# Editing a minibinder against a Corynebacterium phage tail terminator protein

The binder covered a surface made mostly of β-strands on the tail terminator protein of a Corynebacterium phage. Valine, isoleucine, leucine and methionine side chains made much of this face hydrophobic, with charged residues and accessible backbone groups alongside.

Target sequence: MTIKPYDHTDLAGPLAEYLHSAGVVQDPHKTQVSDALTPAIFVGQLPDEPTVAVSIITVQEQVQDVHDAQPTMTFMIVGRSEQEQPLELDKLMGRIYQALQHRDTRFQLTADRELAYCHRALTGAAVQDENRRYRRVDTYQARVMVPKHMKNH

Starting binder, 64 residues: MDFFFADFFNQDEETLKERVKVILKAFDDDPTLALKYLQPFLSKFPSSGQKKFTESLDEVLRSR

The predicted pose of the binder on its target:
């Protein structure tokens, strides 16, 4: 279990909970196992186990206009498959894509987090690591709706 | 498209270092693996951008 309460500007926890609620990853708050259909989910660097896993790494964009209250965030989904299974990695990343790609529709991650849009900005290619497991990184951009007055801190 | 990577790396020094750290985290803090992944994308950008990334990577690795 790698999800912790964090700074309201960090989307990683809300994204992990959303992906679990959408049925595409395991519960981040419970013990997770290797499962090709429903991968384990983490925040930050992937642990060595379980083998089939994904992770969320967020990058906060700089706000270029002090009056722009809706920041654009970049985040990466890092995926890893069983050894020598790049097609299974592509399928797993595709299910994540289907859950996250909302070009024309706002959607709610949590009660206090809404995205104006989310889209995959870069589709990665699978590369084999030294343990013959494949890894792929897809990069997403999302625009975060700022809740009125941030009353729920 | 390649414009995402050009825009992502065309940043001030401190922002670029933080983005390099994020990329390293995606690849187990292994610069060899990270560069293996990034090489096809970096080779499409101007040499000045490639140099900025390499210099920021070296600086981040020295500071670990």

The binder's first three helices formed the interface, while the fourth made no steady contact. All structures and outcomes here were computed, so each verdict reflects a prediction about the interface and not a measured affinity. Each variant was built on the running best, initially the starting design. Residues belong to the binder unless assigned to the target.

Variant 1. F27Y+D28E+Y37H changed a cluster around target Arg135 and Val137. Phe27 had packed against both, Asp28 had formed a salt bridge with the arginine, and Tyr37 had lain against target Gly124, Val127 and Val137, hydrogen bonding to the backbone of the last. Predicted binding was greatly reduced. No reliable binding mode emerged, and the loss could not be assigned to any single edit.

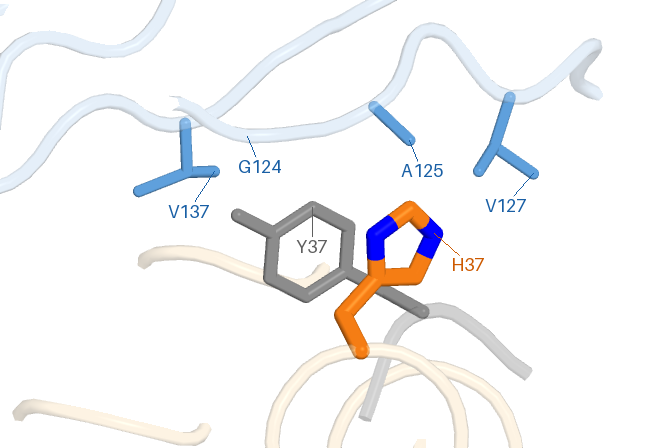
Y37H beside target Gly124, Val127 and Val137, with the old side chain in gray, the new one in orange and target residues in blue. Only one of the repeated predictions is pictured each time, with dashes for its possible hydrogen bonds; the text counts only contacts that most of the models share.

Variant 2. F4L+R19L+L33A altered each interface helix. Phe4 had rested on target Thr74, Ala121, Leu122 and Thr139, Arg19 had paired with target Glu61, and Leu33 had touched target Asp129. Predicted affinity fell steeply, and the binder could not be placed with confidence. Shrinking hydrophobic side chains while removing a salt bridge may have taken away too much at once.

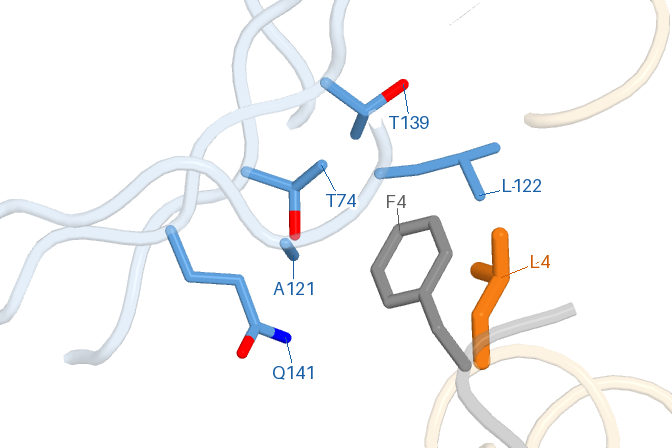
F4L laid onto the earlier design's pose, near target Thr74, Leu122 and Thr139.

Variant 3. R19K kept the positive charge at the helix 2 position that formed the salt bridge with target Glu61. The edit was predicted to impair binding severely, leaving no dependable pose. Charge alone seemed insufficient, perhaps because lysine lacks the reach and the broad hydrogen-bonding guanidinium group of arginine.

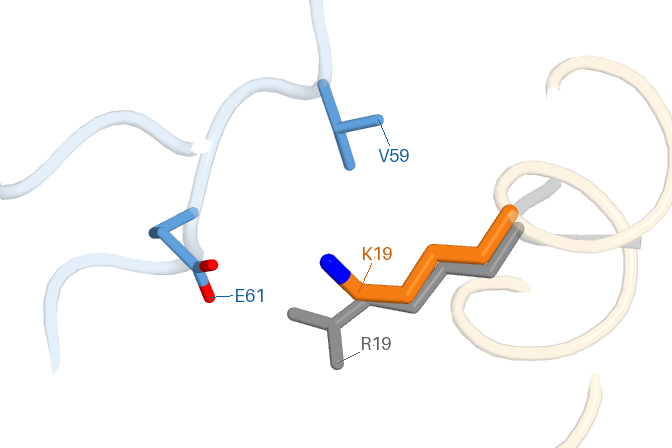
R19K superimposed on the earlier design's pose, with target Val59 and Glu61.

Variant 4. D28E lengthened the acidic loop residue that paired with target Arg135. Predicted affinity dropped sharply. The complex was too uncertain to read new contacts from, but an extra methylene could have displaced the carboxylate or disturbed the turn between helices 2 and 3.

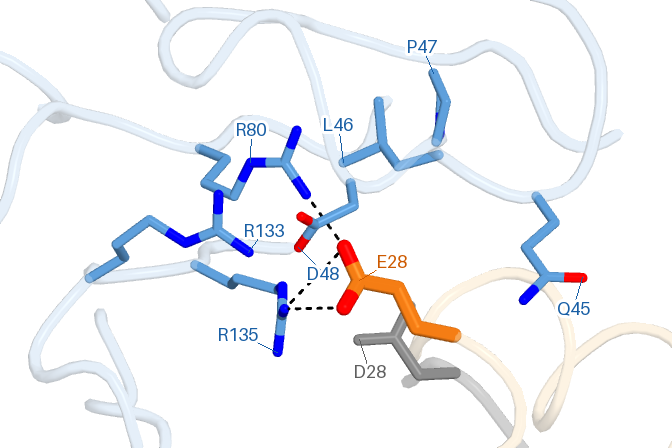
D28E among target residues including Gln45, Arg80, Arg133 and Arg135.

Variant 5. Y37I replaced the helix 3 tyrosine that covered target Gly124, Val127 and Val137 and bonded to the Val137 backbone. Predicted binding was reduced, and the placement of the binder became uncertain. Isoleucine is hydrophobic but has neither a flat ring nor a hydroxyl, and either might have mattered against this stretch of sheet.

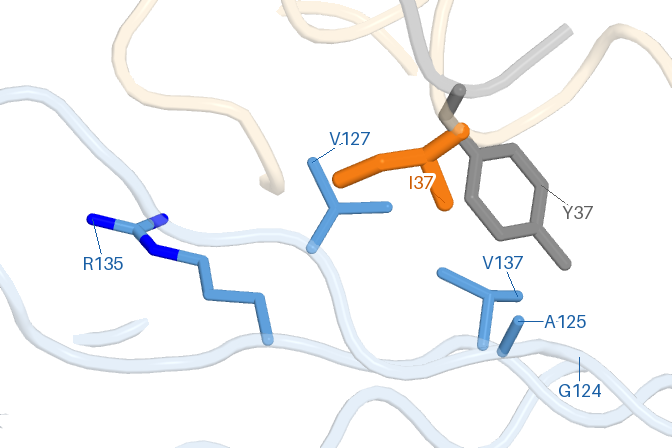
Y37I with target Gly124, Val127, Arg135 and Val137.

Variant 6. Q11A trimmed a loop glutamine that had no stable contact with the target. Predicted binding was improved, and this variant became the running best. Ala11 made no steady contact either, but Phe8 now packed against target Val59. The benefit was probably indirect, with the altered loop letting helix 1 settle differently.

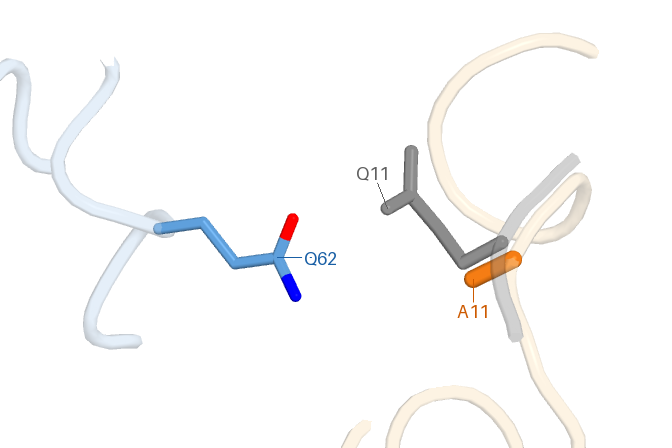
Q11A near target Gln62.

Variant 7. F4G+Y37H+G49V removed the ring lying by target Leu122 and Thr139, exchanged the tyrosine bonded to target Val137, and enlarged a helix 4 glycine with no regular target partner. Predicted affinity fell a long way, with no trustworthy pose. Glycine would be expected to leave a gap and loosen helix 1, although the other edits could have contributed as much.

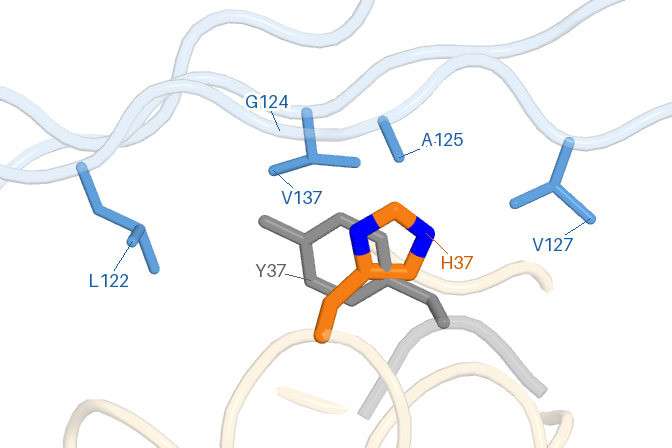
Y37H alongside target Leu122, Gly124, Val127 and Val137.

Variant 8. K25L put a hydrophobic side chain where a helix 2 lysine had lain against target Gly44, Gln45 and Ile57. This was predicted to impair binding. Leucine touched the same residues, as it might by standing in for the aliphatic stem of lysine, so the contacts did not explain the loss.

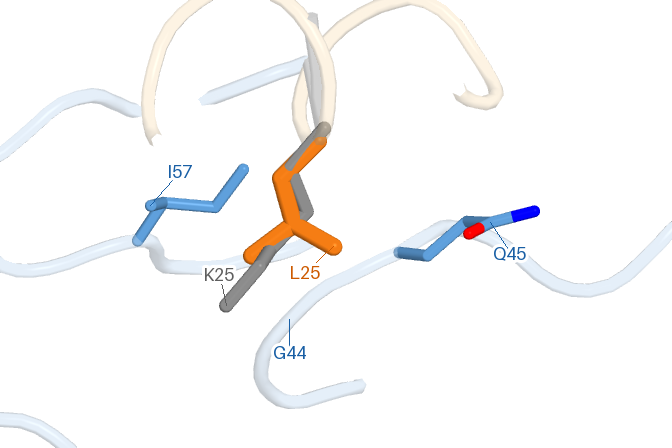
K25L next to target Gly44, Gln45 and Ile57.

Variant 9. D7K reversed the charge of a helix 1 residue without a consistent target contact. Predicted affinity rose, and the edit joined Q11A in the running best. Lys7 found no steady partner, and the only contact change was that Tyr37 stopped packing on target Val127. A longer-range electrostatic effect was possible, but the contacts offered no explanation.

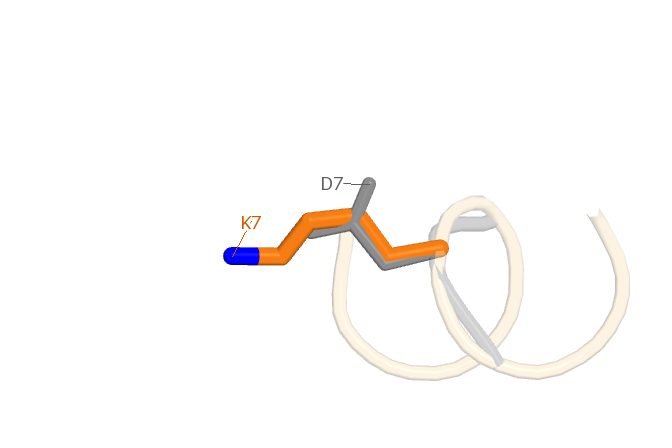
D7K, with no target residue close enough to be drawn.

Variant 10. V22A shortened a helix 2 residue that sat on target Val59 and Met76 in the running best. Predicted binding was reduced. Alanine still reached both, but Phe8 lost target Val59, while Phe4 picked up target Gln141. The smaller side chain probably filled this hydrophobic patch less completely.

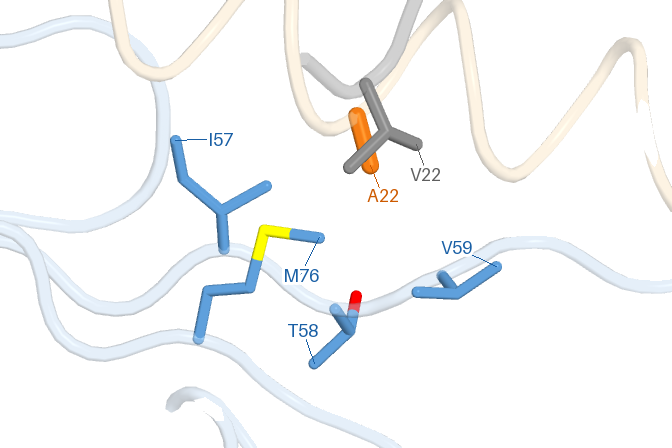
V22A facing target Ile57, Val59 and Met76.

Variant 11. R19K returned in a background where Arg19 only grazed target Val59, Gln60 and Glu61. Again there was a large fall in predicted affinity. Lysine merely brushed target Val59, Phe8 left target Val59 and Met76, and Phe4 traded target Leu122 for Thr74, although Tyr37 regained target Val127. Arginine may therefore have helped position helix 1, even when its own contacts were light.

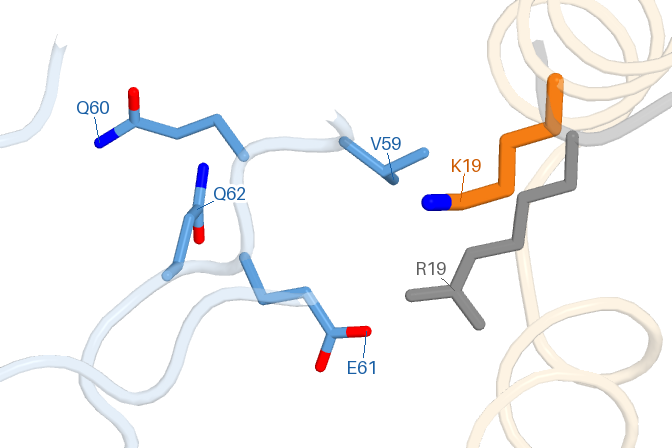
R19K beside target Val59, Gln60, Glu61 and Gln62.

Variant 12. K51E reversed a charge on helix 4, where the lysine had made no lasting contact with the target. Predicted affinity fell. Glu51 also stayed off the interface, and Tyr37 recovered its packing on target Val127, which hardly accounted for a loss. A change in net charge or in the binder's internal interactions might have been responsible.

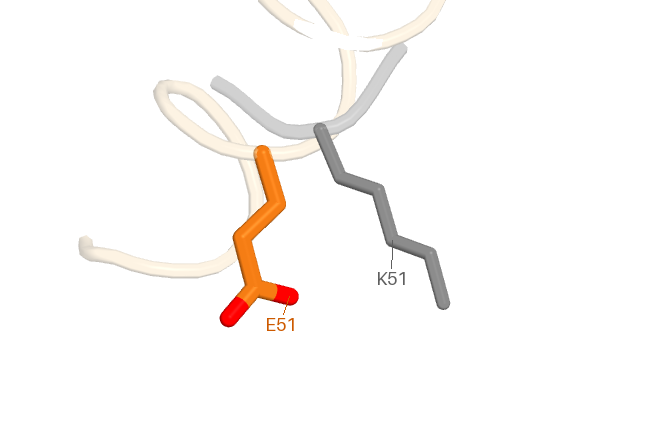
K51E, with no target residue within drawing distance.

Variant 13. K36E replaced a helix 3 lysine that packed on target Val127 and hydrogen bonded to the backbone of target Gln128. Predicted binding was essentially unchanged, so the running best stayed as it was. Glutamate kept the packing but lost the hydrogen bond, suggesting that this bond contributed little or that its loss was offset.

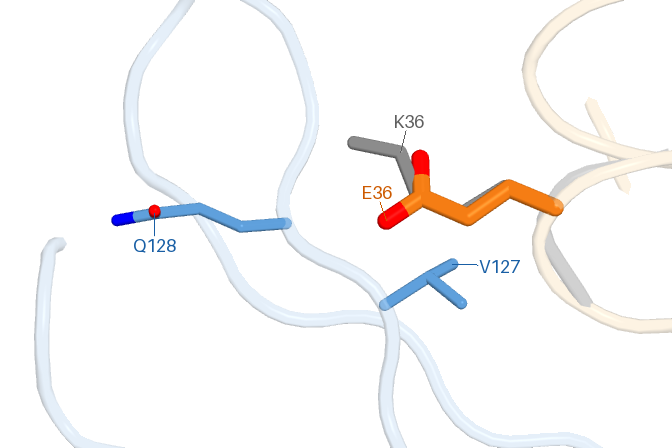
K36E with target Val127 and Gln128.

Variant 14. A26W introduced a bulky indole on helix 2, at an alanine whose backbone hydrogen bonded to target Arg135. The edit was predicted to impair binding greatly, and no convincing complex resulted. With the binder's main chain so close to the target, there was probably no room for tryptophan.

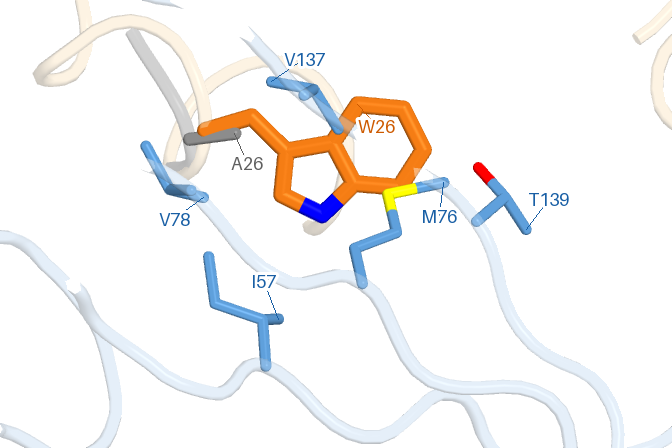
A26W laid onto the earlier design's pose, among target Ile57, Met76, Val78, Val137 and Thr139.

Variant 15. R19H placed a shorter, mostly neutral ring where arginine had skimmed target Val59, Gln60 and Glu61. Predicted binding was strongly reduced. His19 packed on target Val59, Lys7 formed a salt bridge with target Glu61, and Tyr37 reached target Val127. However, Phe8 lost target Val59 and Met76, and Ile23 also left that methionine. As with lysine, replacing the arginine appeared to unsettle the neighboring hydrophobic packing.

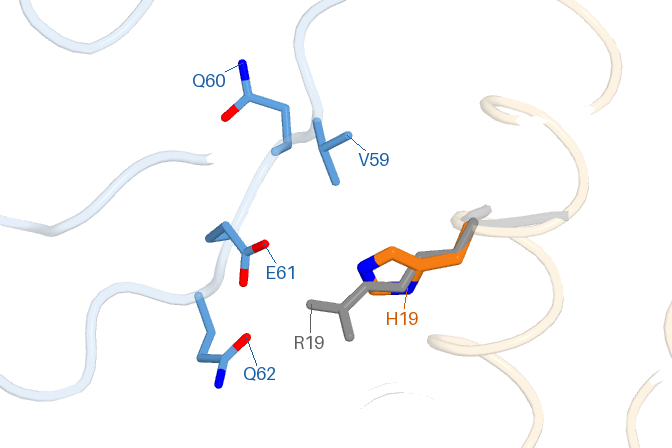
R19H near target Val59, Gln60, Glu61 and Gln62.

Variant 16. L33Y enlarged a helix 3 residue that touched target Val127 and Asp129. Predicted affinity fell sharply. Tyr33 hydrogen bonded to the backbone of target Val127 and packed on target Gln128, Asp129 and Arg135, while Tyr37 added contacts with target Ala125 and Val127. Yet Phe8, Val22 and Ile23 all lost target Met76, suggesting that accommodating the ring tilted the binder away from that patch.

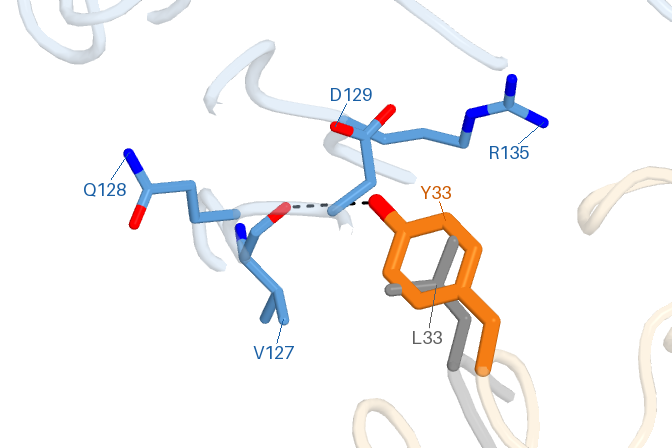
L33Y against target Val127, Gln128, Asp129 and Arg135.

Variant 17. F5L swapped the helix 1 ring resting on target Leu122 for a smaller aliphatic group. Predicted binding was reduced. Leu5 kept that contact, Phe4 gained target Gln141, and target Val127 now met Tyr37 instead of Leu33. Leucine may have covered the site less fully than phenylalanine.

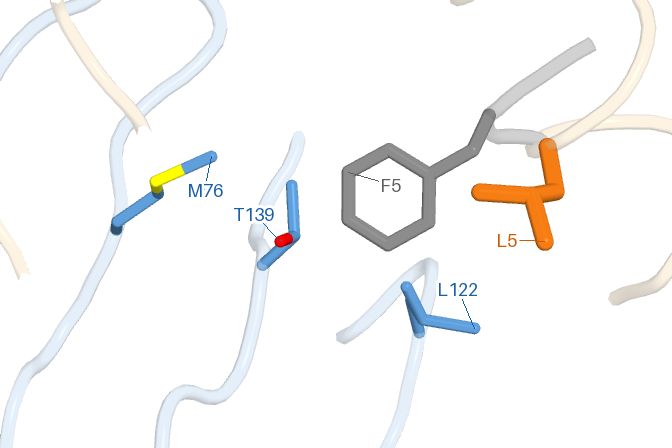
F5L with target Met76, Leu122 and Thr139.

Variant 18. M1S+K25L+K36E changed the terminal methionine, which had no steady target contact, the lysine on target Gly44, Gln45 and Ile57, and the lysine at target Val127 and Gln128. The combination was predicted to improve binding and became the running best. Ser1 lightly touched target Ala121 and Leu122, Leu25 kept the existing contacts, and Glu36 retained only the packing on target Val127. Alone, K25L had been unfavorable, before D7K was present, and K36E had been neutral. M1S was never tested separately, so the gain could have come from it or from the edits acting together in this background.

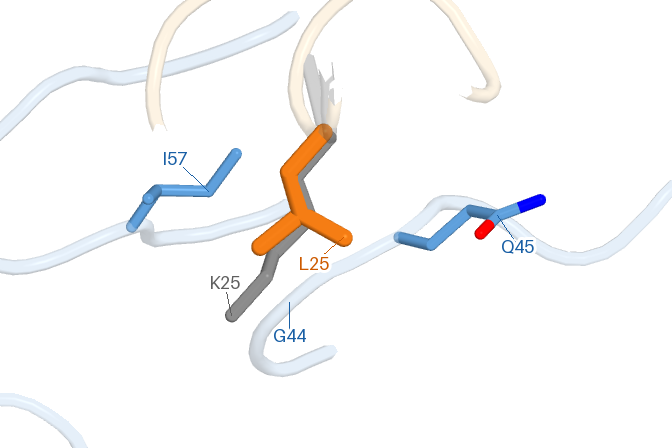
K25L alongside target Gly44, Gln45 and Ile57.

Variant 19. P40Q replaced a helix 3 proline that had no regular contact with the target. Predicted binding was greatly reduced. Gln40 packed on target Gly124 and Ala125 and bonded to the latter's backbone, and Phe4 gained target Gln141. Meanwhile Tyr37 lost target Gly124 and its hydrogen bond to target Val137, and Phe5 lost target Met76. Glutamine may have displaced the tyrosine, or proline may have shaped the helix that positioned it.

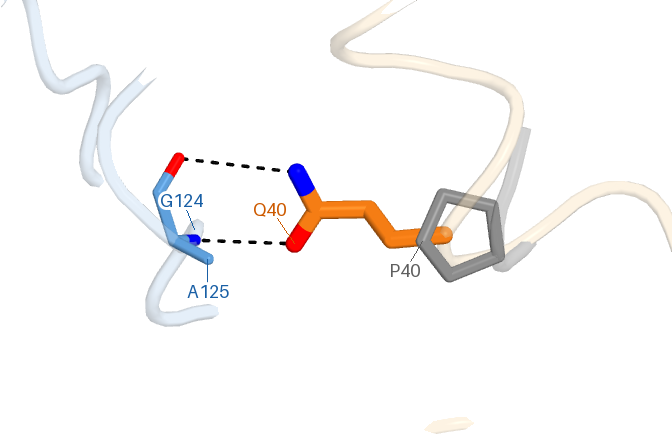
P40Q beside target Gly124 and Ala125.

The best design overall was variant 18, carrying M1S+D7K+Q11A+K25L+K36E. Its predicted binding was greatly improved over the start, and its interface was modelled with confidence.

Final binder sequence: SDFFFAKFFNADEETLKERVKVILLAFDDDPTLALEYLQPFLSKFPSSGQKKFTESLDEVLRSR

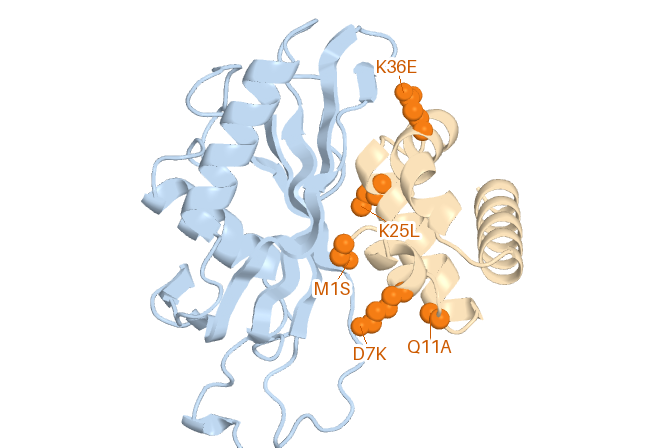
The whole final complex, with the target in pale blue, the binder in pale orange and side chains that differ from the start as orange spheres.

For this target, the predictions favor broad hydrophobic coverage of the sheet. That means aromatic rings at Phe4, Phe5 and Phe41 around target Leu122, with Phe5, Phe8, Val22 and Ile23 gathered on target Met76 and Phe27 over target Val127, Arg135 and Val137. Among these, single edits supported Phe5 and Val22, while the case for the rest depends mainly on modelled contacts.

The favored polar contacts are specific: arginine at position 19 toward target Glu61, aspartate at 28 toward target Arg135, and tyrosine at 37 reaching the backbone of target Val137. The predictions also favor a small residue at 26, leucine over tyrosine at 33, and proline at 40, whereas position 36 accepts either charge. They argue against assuming that a like-charged replacement will preserve a salt bridge, and against adding contacts at the expense of packing on target Met76. The predicted gains came from edits at or beyond the edge of the interface that left its central side chains intact.